Interviewer: The target is a bacterial transcription elongation factor GreA/GreB N-terminal domain-containing protein: METKREQLEEQLKRAQARLDQAMKEQGEACGENCDWHDNNAYDLATSLTDTYQALVDSIEKQIKELKEHK

The starting nanobody, numbered sequentially along its chain, is: QVQLQESGGGLVQAGGSLRLSCAASGSTFTPATAGWYRQAPGKEREFVAAIYAYRRIDYRDSVKGRFTISRDNAKNTVYLQMNSLKPEDTAVYYCAAVYIEDDEAVRYWGQGTQVTVSS

Predicted complex (target, then binder):
């Protein structure tokens, strides 16, 4: 039986891994001349990176709130 | 189970305006990012505009100053106001949004709405 904190920490680990992968894909899609307006692969990777960053931030906030309540 | 439905397309003369709407159903969550894309016959789908989780907005250079993306989180709807339309804006316009499902980012697409700009 996992505690809420343990569940959130596992969630964070997975979300961080997905963020790292999305950032890697973003860098790979950029190439020599990264014009985000004309690069659909870069645009997709940017949208995923932004989404995963927001998820990581949300989970970190929830963990911090649990520590504050002991 | 998220479904996106575009509306507001049609036939308009060059110089005219249209307002596209993209309504989401099947989720009560606000997407982290949403955007508009378009595809003309024989061409690849291309980026038009996006609105990101921290209210950052981006446009394709060729539409900057003419198109405005916005969203109404209470209505779970994203808009694209298109002004000063040109024949080269003729395309099927798709909305897209990214949601978190089971800790994974998933992008959904609408069915598309036709925009035709006559000279």
């Amino acid at each position: 039986m996992e505690t809420k904190r343990e569940q959130l920490e596992e969630q964070l680990k997975r979300a961080q891994a997905r963020l790292d992968q999305a950032m890697k894909e973003q860098g790979e899609a950029c190439g020599e001349n990264c014009d985000w307006h004309d690069n659909n692969a870069y645009d997709l990777a940017t949208s995923l990176t932004d989404t995963y960053q927001a998820l990581v931030d949300s989970i970190e906030k929830q963990i911090k709130e649990l520590k504050e309540h002991k | 189970q998220v479904q996106l439905q575009e509306s507001g397309g049609g036939l308009v003369q060059a110089g005219g305006s249209l307002r596209l709407s993209c309504a989401a159903s099947g989720s009560t969550f606000t997407p982290a990012t949403a955007g508009w894309y378009r595809q003309a016959p024989g061409k690849e789908r291309e980026f038009v505009a996006a609105i990101y989780a921290y209210r950052r907005i981006d446009y394709r250079d060729s539409v900057k100053g003419r198109f405005t993306i916005s969203r109404d989180n209470a209505k779970n709807t994203v808009y694209l106001q298109m002004n000063s339309l040109k024949p080269e804006d003729t395309a099927v316009y798709y909305c897209a949004a990214v949601y978190i499902e089971d800790d994974e980012a998933v992008r959904y697409w609408g069915q598309g709405t036709q925009v035709t700009v006559s000279s």

All structures and binding effects here are computed rather than measured.

The first candidate combines Asp103→Ile, Ala105→Phe and Arg107→Ile in the binder's CDR3 loop. How does it stack up against the starting design?

Designer: Far behind it in predicted binding. Binder Asp103 originally hydrogen-bonds to target Gln11 and forms a salt bridge with Arg14. Binder Ala105 nestles against target Thr51 and Tyr52, and binder Arg107 rests on target Leu44. The candidate cannot be placed reliably, so lost polar pairing and crowding are only possible explanations.

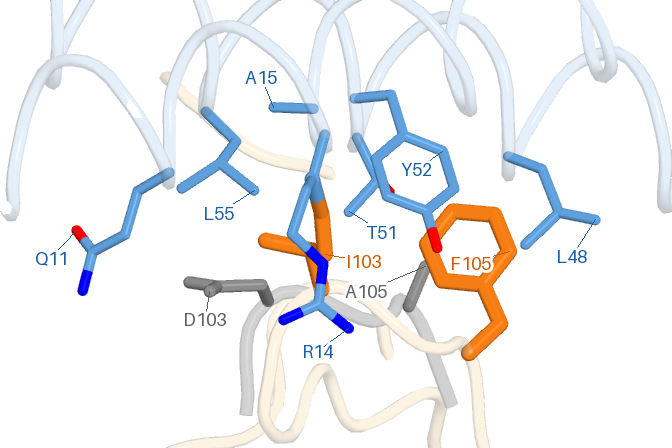
Asp103→Ile and Ala105→Phe, with old side chains in gray, new ones in orange and target residues, including Gln11, Arg14, Thr51 and Tyr52, in blue. Dashes in these pictures mark polar contacts in a single prediction; the description keeps to bonds found in a majority of the models.

Interviewer: Does Val98→Ile, in CDR3, make a better or a worse binder?

Designer: Neither; predicted binding stays comparable. The extra carbon reaches target Ser47 while keeping the contact with Thr51. Nearby, binder Thr33 trades packing for hydrogen bonds, and binder Ala105 loses touch with target Thr51. There seems to be room for isoleucine but no net benefit, so the starting design stays.

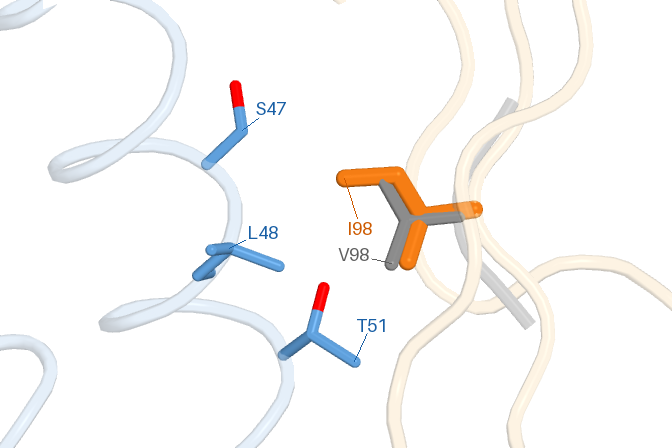
Val98→Ile beside target Ser47, Leu48 and Thr51.

Interviewer: Are Ala32→Tyr in CDR1 and Ile100→Leu in CDR3 together expected to enhance or reduce affinity?

Designer: They are expected to enhance it, and both enter the running best. Binder Tyr32 keeps alanine's contact with target Thr51 and extends to Ala54. Binder Leu100 still meets target Thr51 and Leu55, though no longer Tyr52. Covering more helix with an aromatic ring may outweigh the losses, which include binder Asp103's salt bridge, but neither edit can be credited alone.

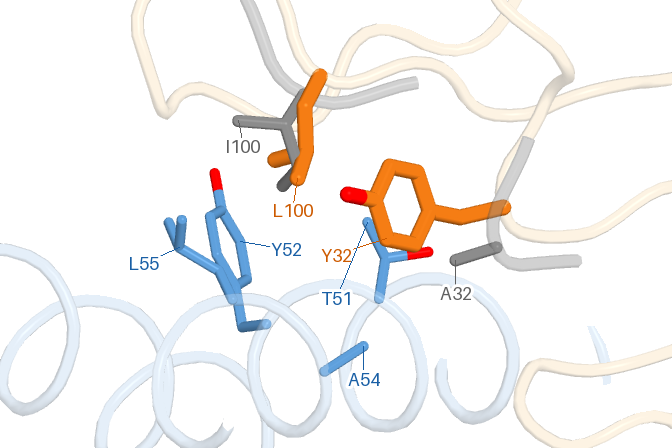
Ala32→Tyr and Ile100→Leu beside target Thr51, Tyr52, Ala54 and Leu55.

Interviewer: How does a candidate with Tyr52→His and Tyr54→Val, both in CDR2, fare against the running best?

Designer: It is predicted to fare far worse. Binder Tyr52 lies across target Thr46, Ser47 and Asp50, while binder Tyr54 touches target Ala54 and hydrogen-bonds to Asp57. No trustworthy arrangement emerges for the replacements. Histidine offers a smaller ring and valine has no hydroxyl, so either could weaken the hold on this helix.

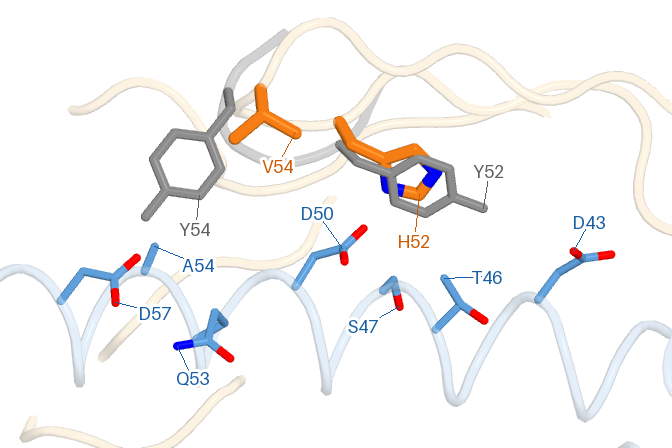
Tyr52→His and Tyr54→Val near target Thr46, Ser47, Asp50, Ala54 and Asp57.

Interviewer: Where does Phe29→Gly, in CDR1, stand relative to the running best?

Designer: Ahead of it in the predictions, so it is carried forward. Neither residue makes lasting contact with the target. Elsewhere, binder Tyr37 shifts from target Asn40 and Leu44 to a hydrogen bond with Asp43, and binder Thr33 moves from target Ser47 to Asp50. Glycine may let the loop settle differently, but no direct contact explains the gain.

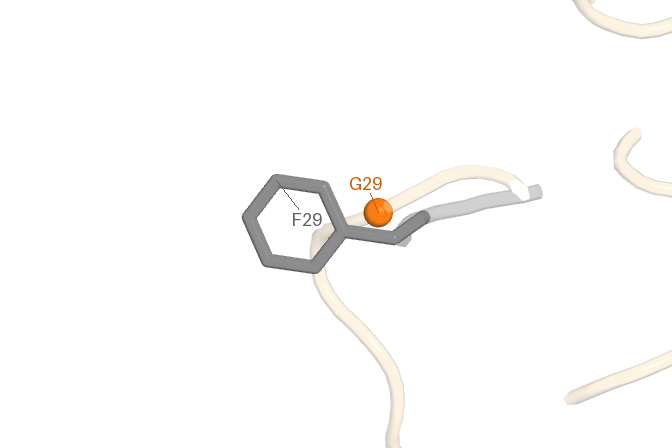
Phe29→Gly, with no target residue close enough to draw.

Interviewer: Do Arg55→Gly in CDR2, plus Tyr99→Phe and Asp103→Gly in CDR3, give a better or a worse binder?

Designer: A better one, as modelled, and all three join the running best. Binder positions 55 and 99 have no persistent target partner before or after. Binder Gly103 gives up aspartate's contacts with target Gln11 and Leu55 but keeps the backbone hydrogen bond to Arg18. That side chain thus appears dispensable, although the contacts don't reveal which edit helps.

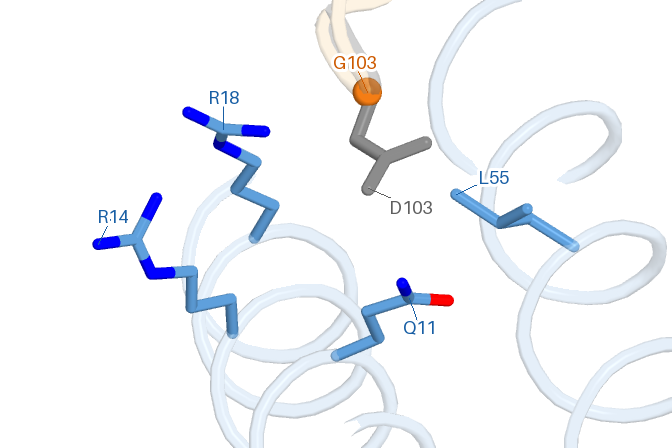
Asp103→Gly near target Gln11, Arg14, Arg18 and Leu55.

Interviewer: Should Thr33→Ser, in CDR1, raise or lower affinity?

Designer: It is expected to do neither, and threonine stays. Binder Thr33 sits against target Ser47 and Asp50, whereas serine only grazes those two and Thr51. Serine keeps the hydroxyl and lacks the methyl, which suggests that the methyl's packing contributes little.

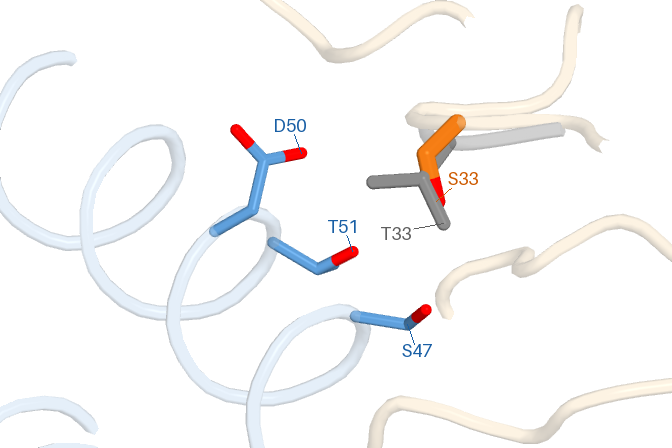
Thr33→Ser beside target Ser47, Asp50 and Thr51.

Interviewer: How does the binder fare with Thr33→Leu, Val98→Tyr and Ala105→Asp?

Designer: Far worse than the running best, by prediction. The original residues fit against target Ser47, Asp50, Thr51 and Tyr52, and the candidate has no dependable placement. Larger side chains may hold the loops off this helix, and aspartate may bury a charge without a partner. Those effects can't be separated here.

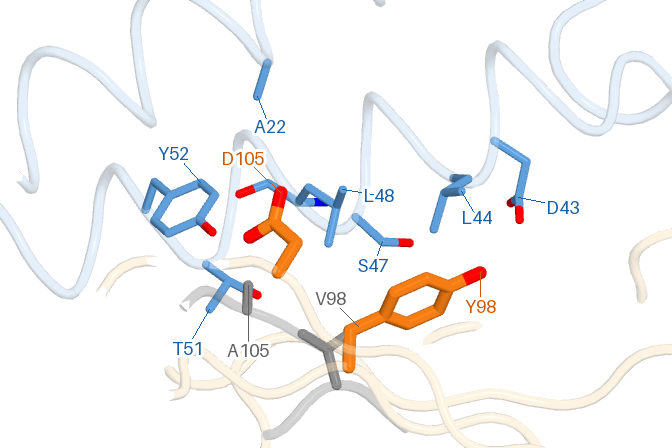
Val98→Tyr and Ala105→Asp, overlaid on the earlier design's pose, near target Ser47, Leu48, Thr51 and Tyr52.

Interviewer: How does Gly103→Pro compare with the running best?

Designer: Its computed binding falls far behind. Binder Gly103 hydrogen-bonds through its backbone to target Arg18; where proline would sit is uncertain. Proline restricts backbone angles, so it may prevent a CDR3 shape that both glycine and aspartate allow.

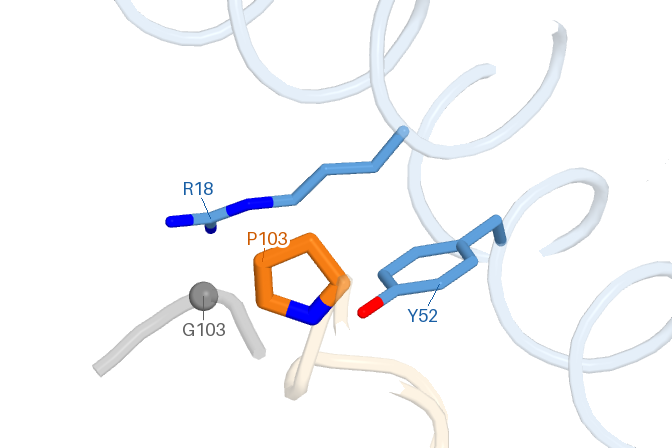
Gly103→Pro, overlaid on the earlier design's pose, near target Arg18 and Tyr52.

Interviewer: Is the binder better or worse with Tyr59→Trp in CDR2 and Ala105→Leu in CDR3?

Designer: Much worse, the predictions say, so neither is kept. Binder Tyr59 only brushes target His37, but binder Ala105 lies against target Thr51 and Tyr52, close enough for a backbone hydrogen bond to the latter. The new contacts can't be resolved. I suspect leucine pushes that backbone away, although tryptophan could also contribute.

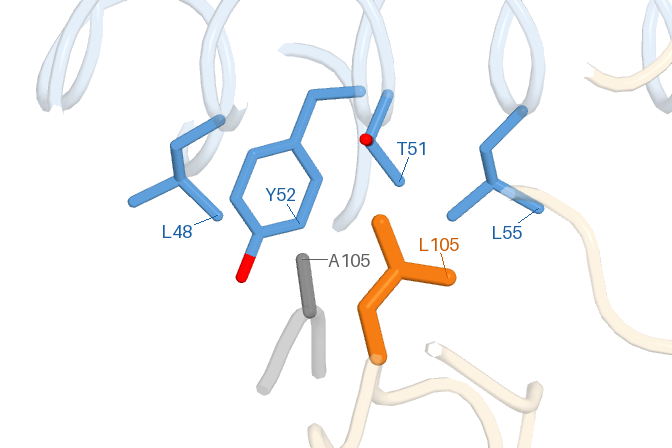
Ala105→Leu among target Leu48, Thr51, Tyr52 and Leu55.

Interviewer: Is the binder edit Tyr52→Thr likely to enhance or reduce affinity?

Designer: It is expected to reduce it sharply. The tyrosine covers target Thr46 and Asp50, and with threonine no convincing complex appears. This single edit isolates the position: a short, branched side chain probably cannot replace the ring's reach and broad surface, even though it has a hydroxyl too.

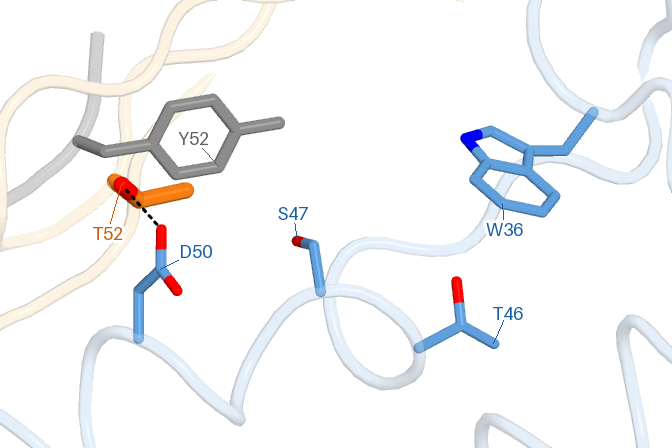
Tyr52→Thr near target Trp36, Thr46, Ser47 and Asp50.

Interviewer: How does Val98→Ile fare when paired with Gly103→Asp?

Designer: Worse than the running best in modelled binding. Binder Ile98 again adds target Ser47, and binder Asp103 regains target Gln11 and Leu55, so the contacts don't explain the decline. Isoleucine's neutral result in the starting design casts suspicion on aspartate, perhaps because a charged group pays to shed water, but the surrounding sequence now differs.

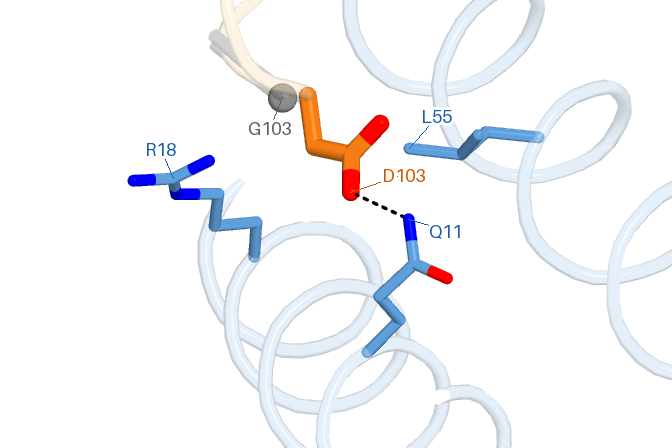
Gly103→Asp near target Gln11, Arg18 and Leu55.

Interviewer: How does the combination of Tyr32→Gln, Leu100→Lys and Ala105→Tyr stack up?

Designer: It is predicted to trail the running best by a wide margin. All three original residues converge on target Thr51, and between them they also cover Tyr52, Ala54 and Leu55. With no reliable geometry for the candidate, I can only infer that glutamine and lysine suit this largely nonpolar patch poorly, or that tyrosine overfills alanine's space.

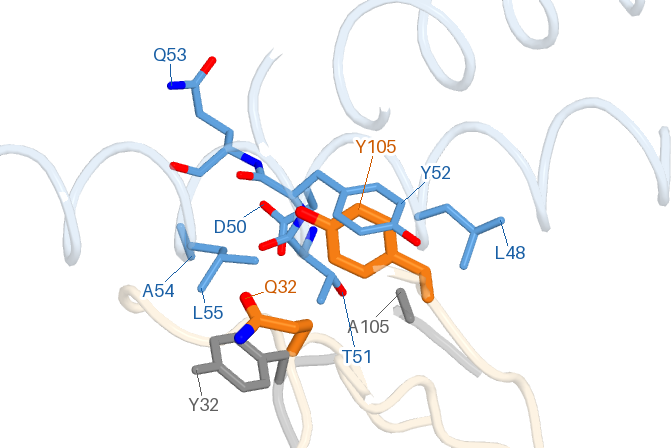
Tyr32→Gln and Ala105→Tyr, overlaid on the earlier design's pose, near target Thr51, Tyr52, Ala54 and Leu55.

Interviewer: Does Tyr59→Asn make the binder better or worse?

Designer: Neither; computed binding is comparable, and tyrosine stays. Both side chains merely skim target His37, so this peripheral position seems to have little packing to lose.

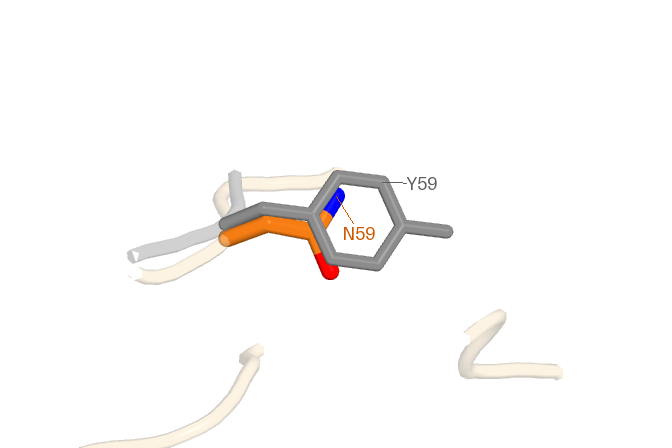
Tyr59→Asn, with no target residue near enough to draw.

Interviewer: Would Leu100→Thr and Asp102→Thr, in CDR3, strengthen or weaken affinity?

Designer: They are expected to weaken it and are not carried forward. Binder Leu100 presses on target Thr51 and Leu55, whereas threonine scarcely reaches the first and loses the second. Binder position 102 has only a glancing contact with target Arg18 either way. Lost hydrophobic packing is the likelier cause, though it isn't isolated.

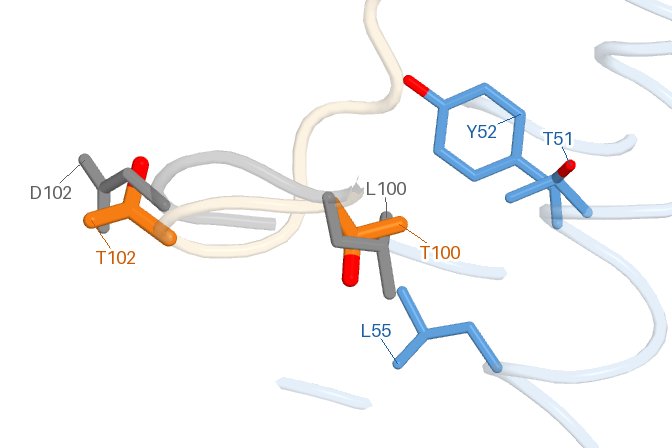
Leu100→Thr and Asp102→Thr with target Thr51, Tyr52 and Leu55.

Interviewer: How does the binder fare with Tyr52→Gly?

Designer: Far worse than the running best in predicted binding. Glycine removes the whole side chain that lies on target Thr46 and Asp50, and the binder finds no well-defined position. As with threonine, the missing ring is a plausible cause.

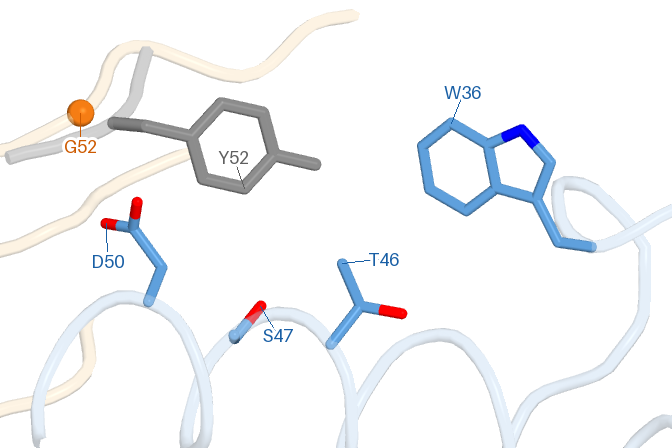
Tyr52→Gly, overlaid on the earlier design's pose, near target Trp36, Thr46, Ser47 and Asp50.

Interviewer: Which design comes out best overall?

Designer: The one carrying Phe29→Gly, Ala32→Tyr, Arg55→Gly, Tyr99→Phe, Ile100→Leu and Asp103→Gly. It is predicted to bind far better than the start, with moderate confidence in its interface. Its sequence is: QVQLQESGGGLVQAGGSLRLSCAASGSTGTPYTAGWYRQAPGKEREFVAAIYAYGRIDYRDSVKGRFTISRDNAKNTVYLQMNSLKPEDTAVYYCAAVFLEDGEAVRYWGQGTQVTVSS

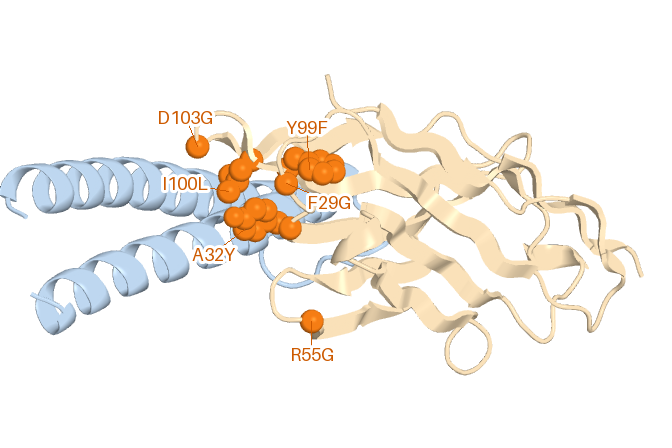
The whole final complex, with the target in pale blue, the binder in pale orange and side chains that differ from the start as orange spheres.

Interviewer: What does this target want from a binder?

Designer: The predictions favor close, mostly nonpolar coverage of the helix around target Thr51. The binder supplies it with an aromatic Tyr32, valine or isoleucine at 98, a hydrophobic Leu100 and a small Ala105. They also favor binder Tyr52 over target Thr46 and Asp50, the side-chain preference best supported by single edits.

Polar contacts surround that core in the modelled complex. Binder Tyr54 hydrogen-bonds to target Asp57, binder Tyr37 and Arg107 pair with target Asp43, and the backbone of binder Gly103 meets target Arg18. Binder Phe47, Asp58 and Arg60 hold the target loop from Trp36 to Asp38, though no edit tests them.

The predictions argue against stripping the ring from binder position 52 or putting proline at 103. Less certainly, since those edits come in combinations, they disfavor polar residues at 100 and anything larger than alanine at 105. They also give no reason to add contacts for their own sake, since a design can touch more of this target and still be predicted to bind less well.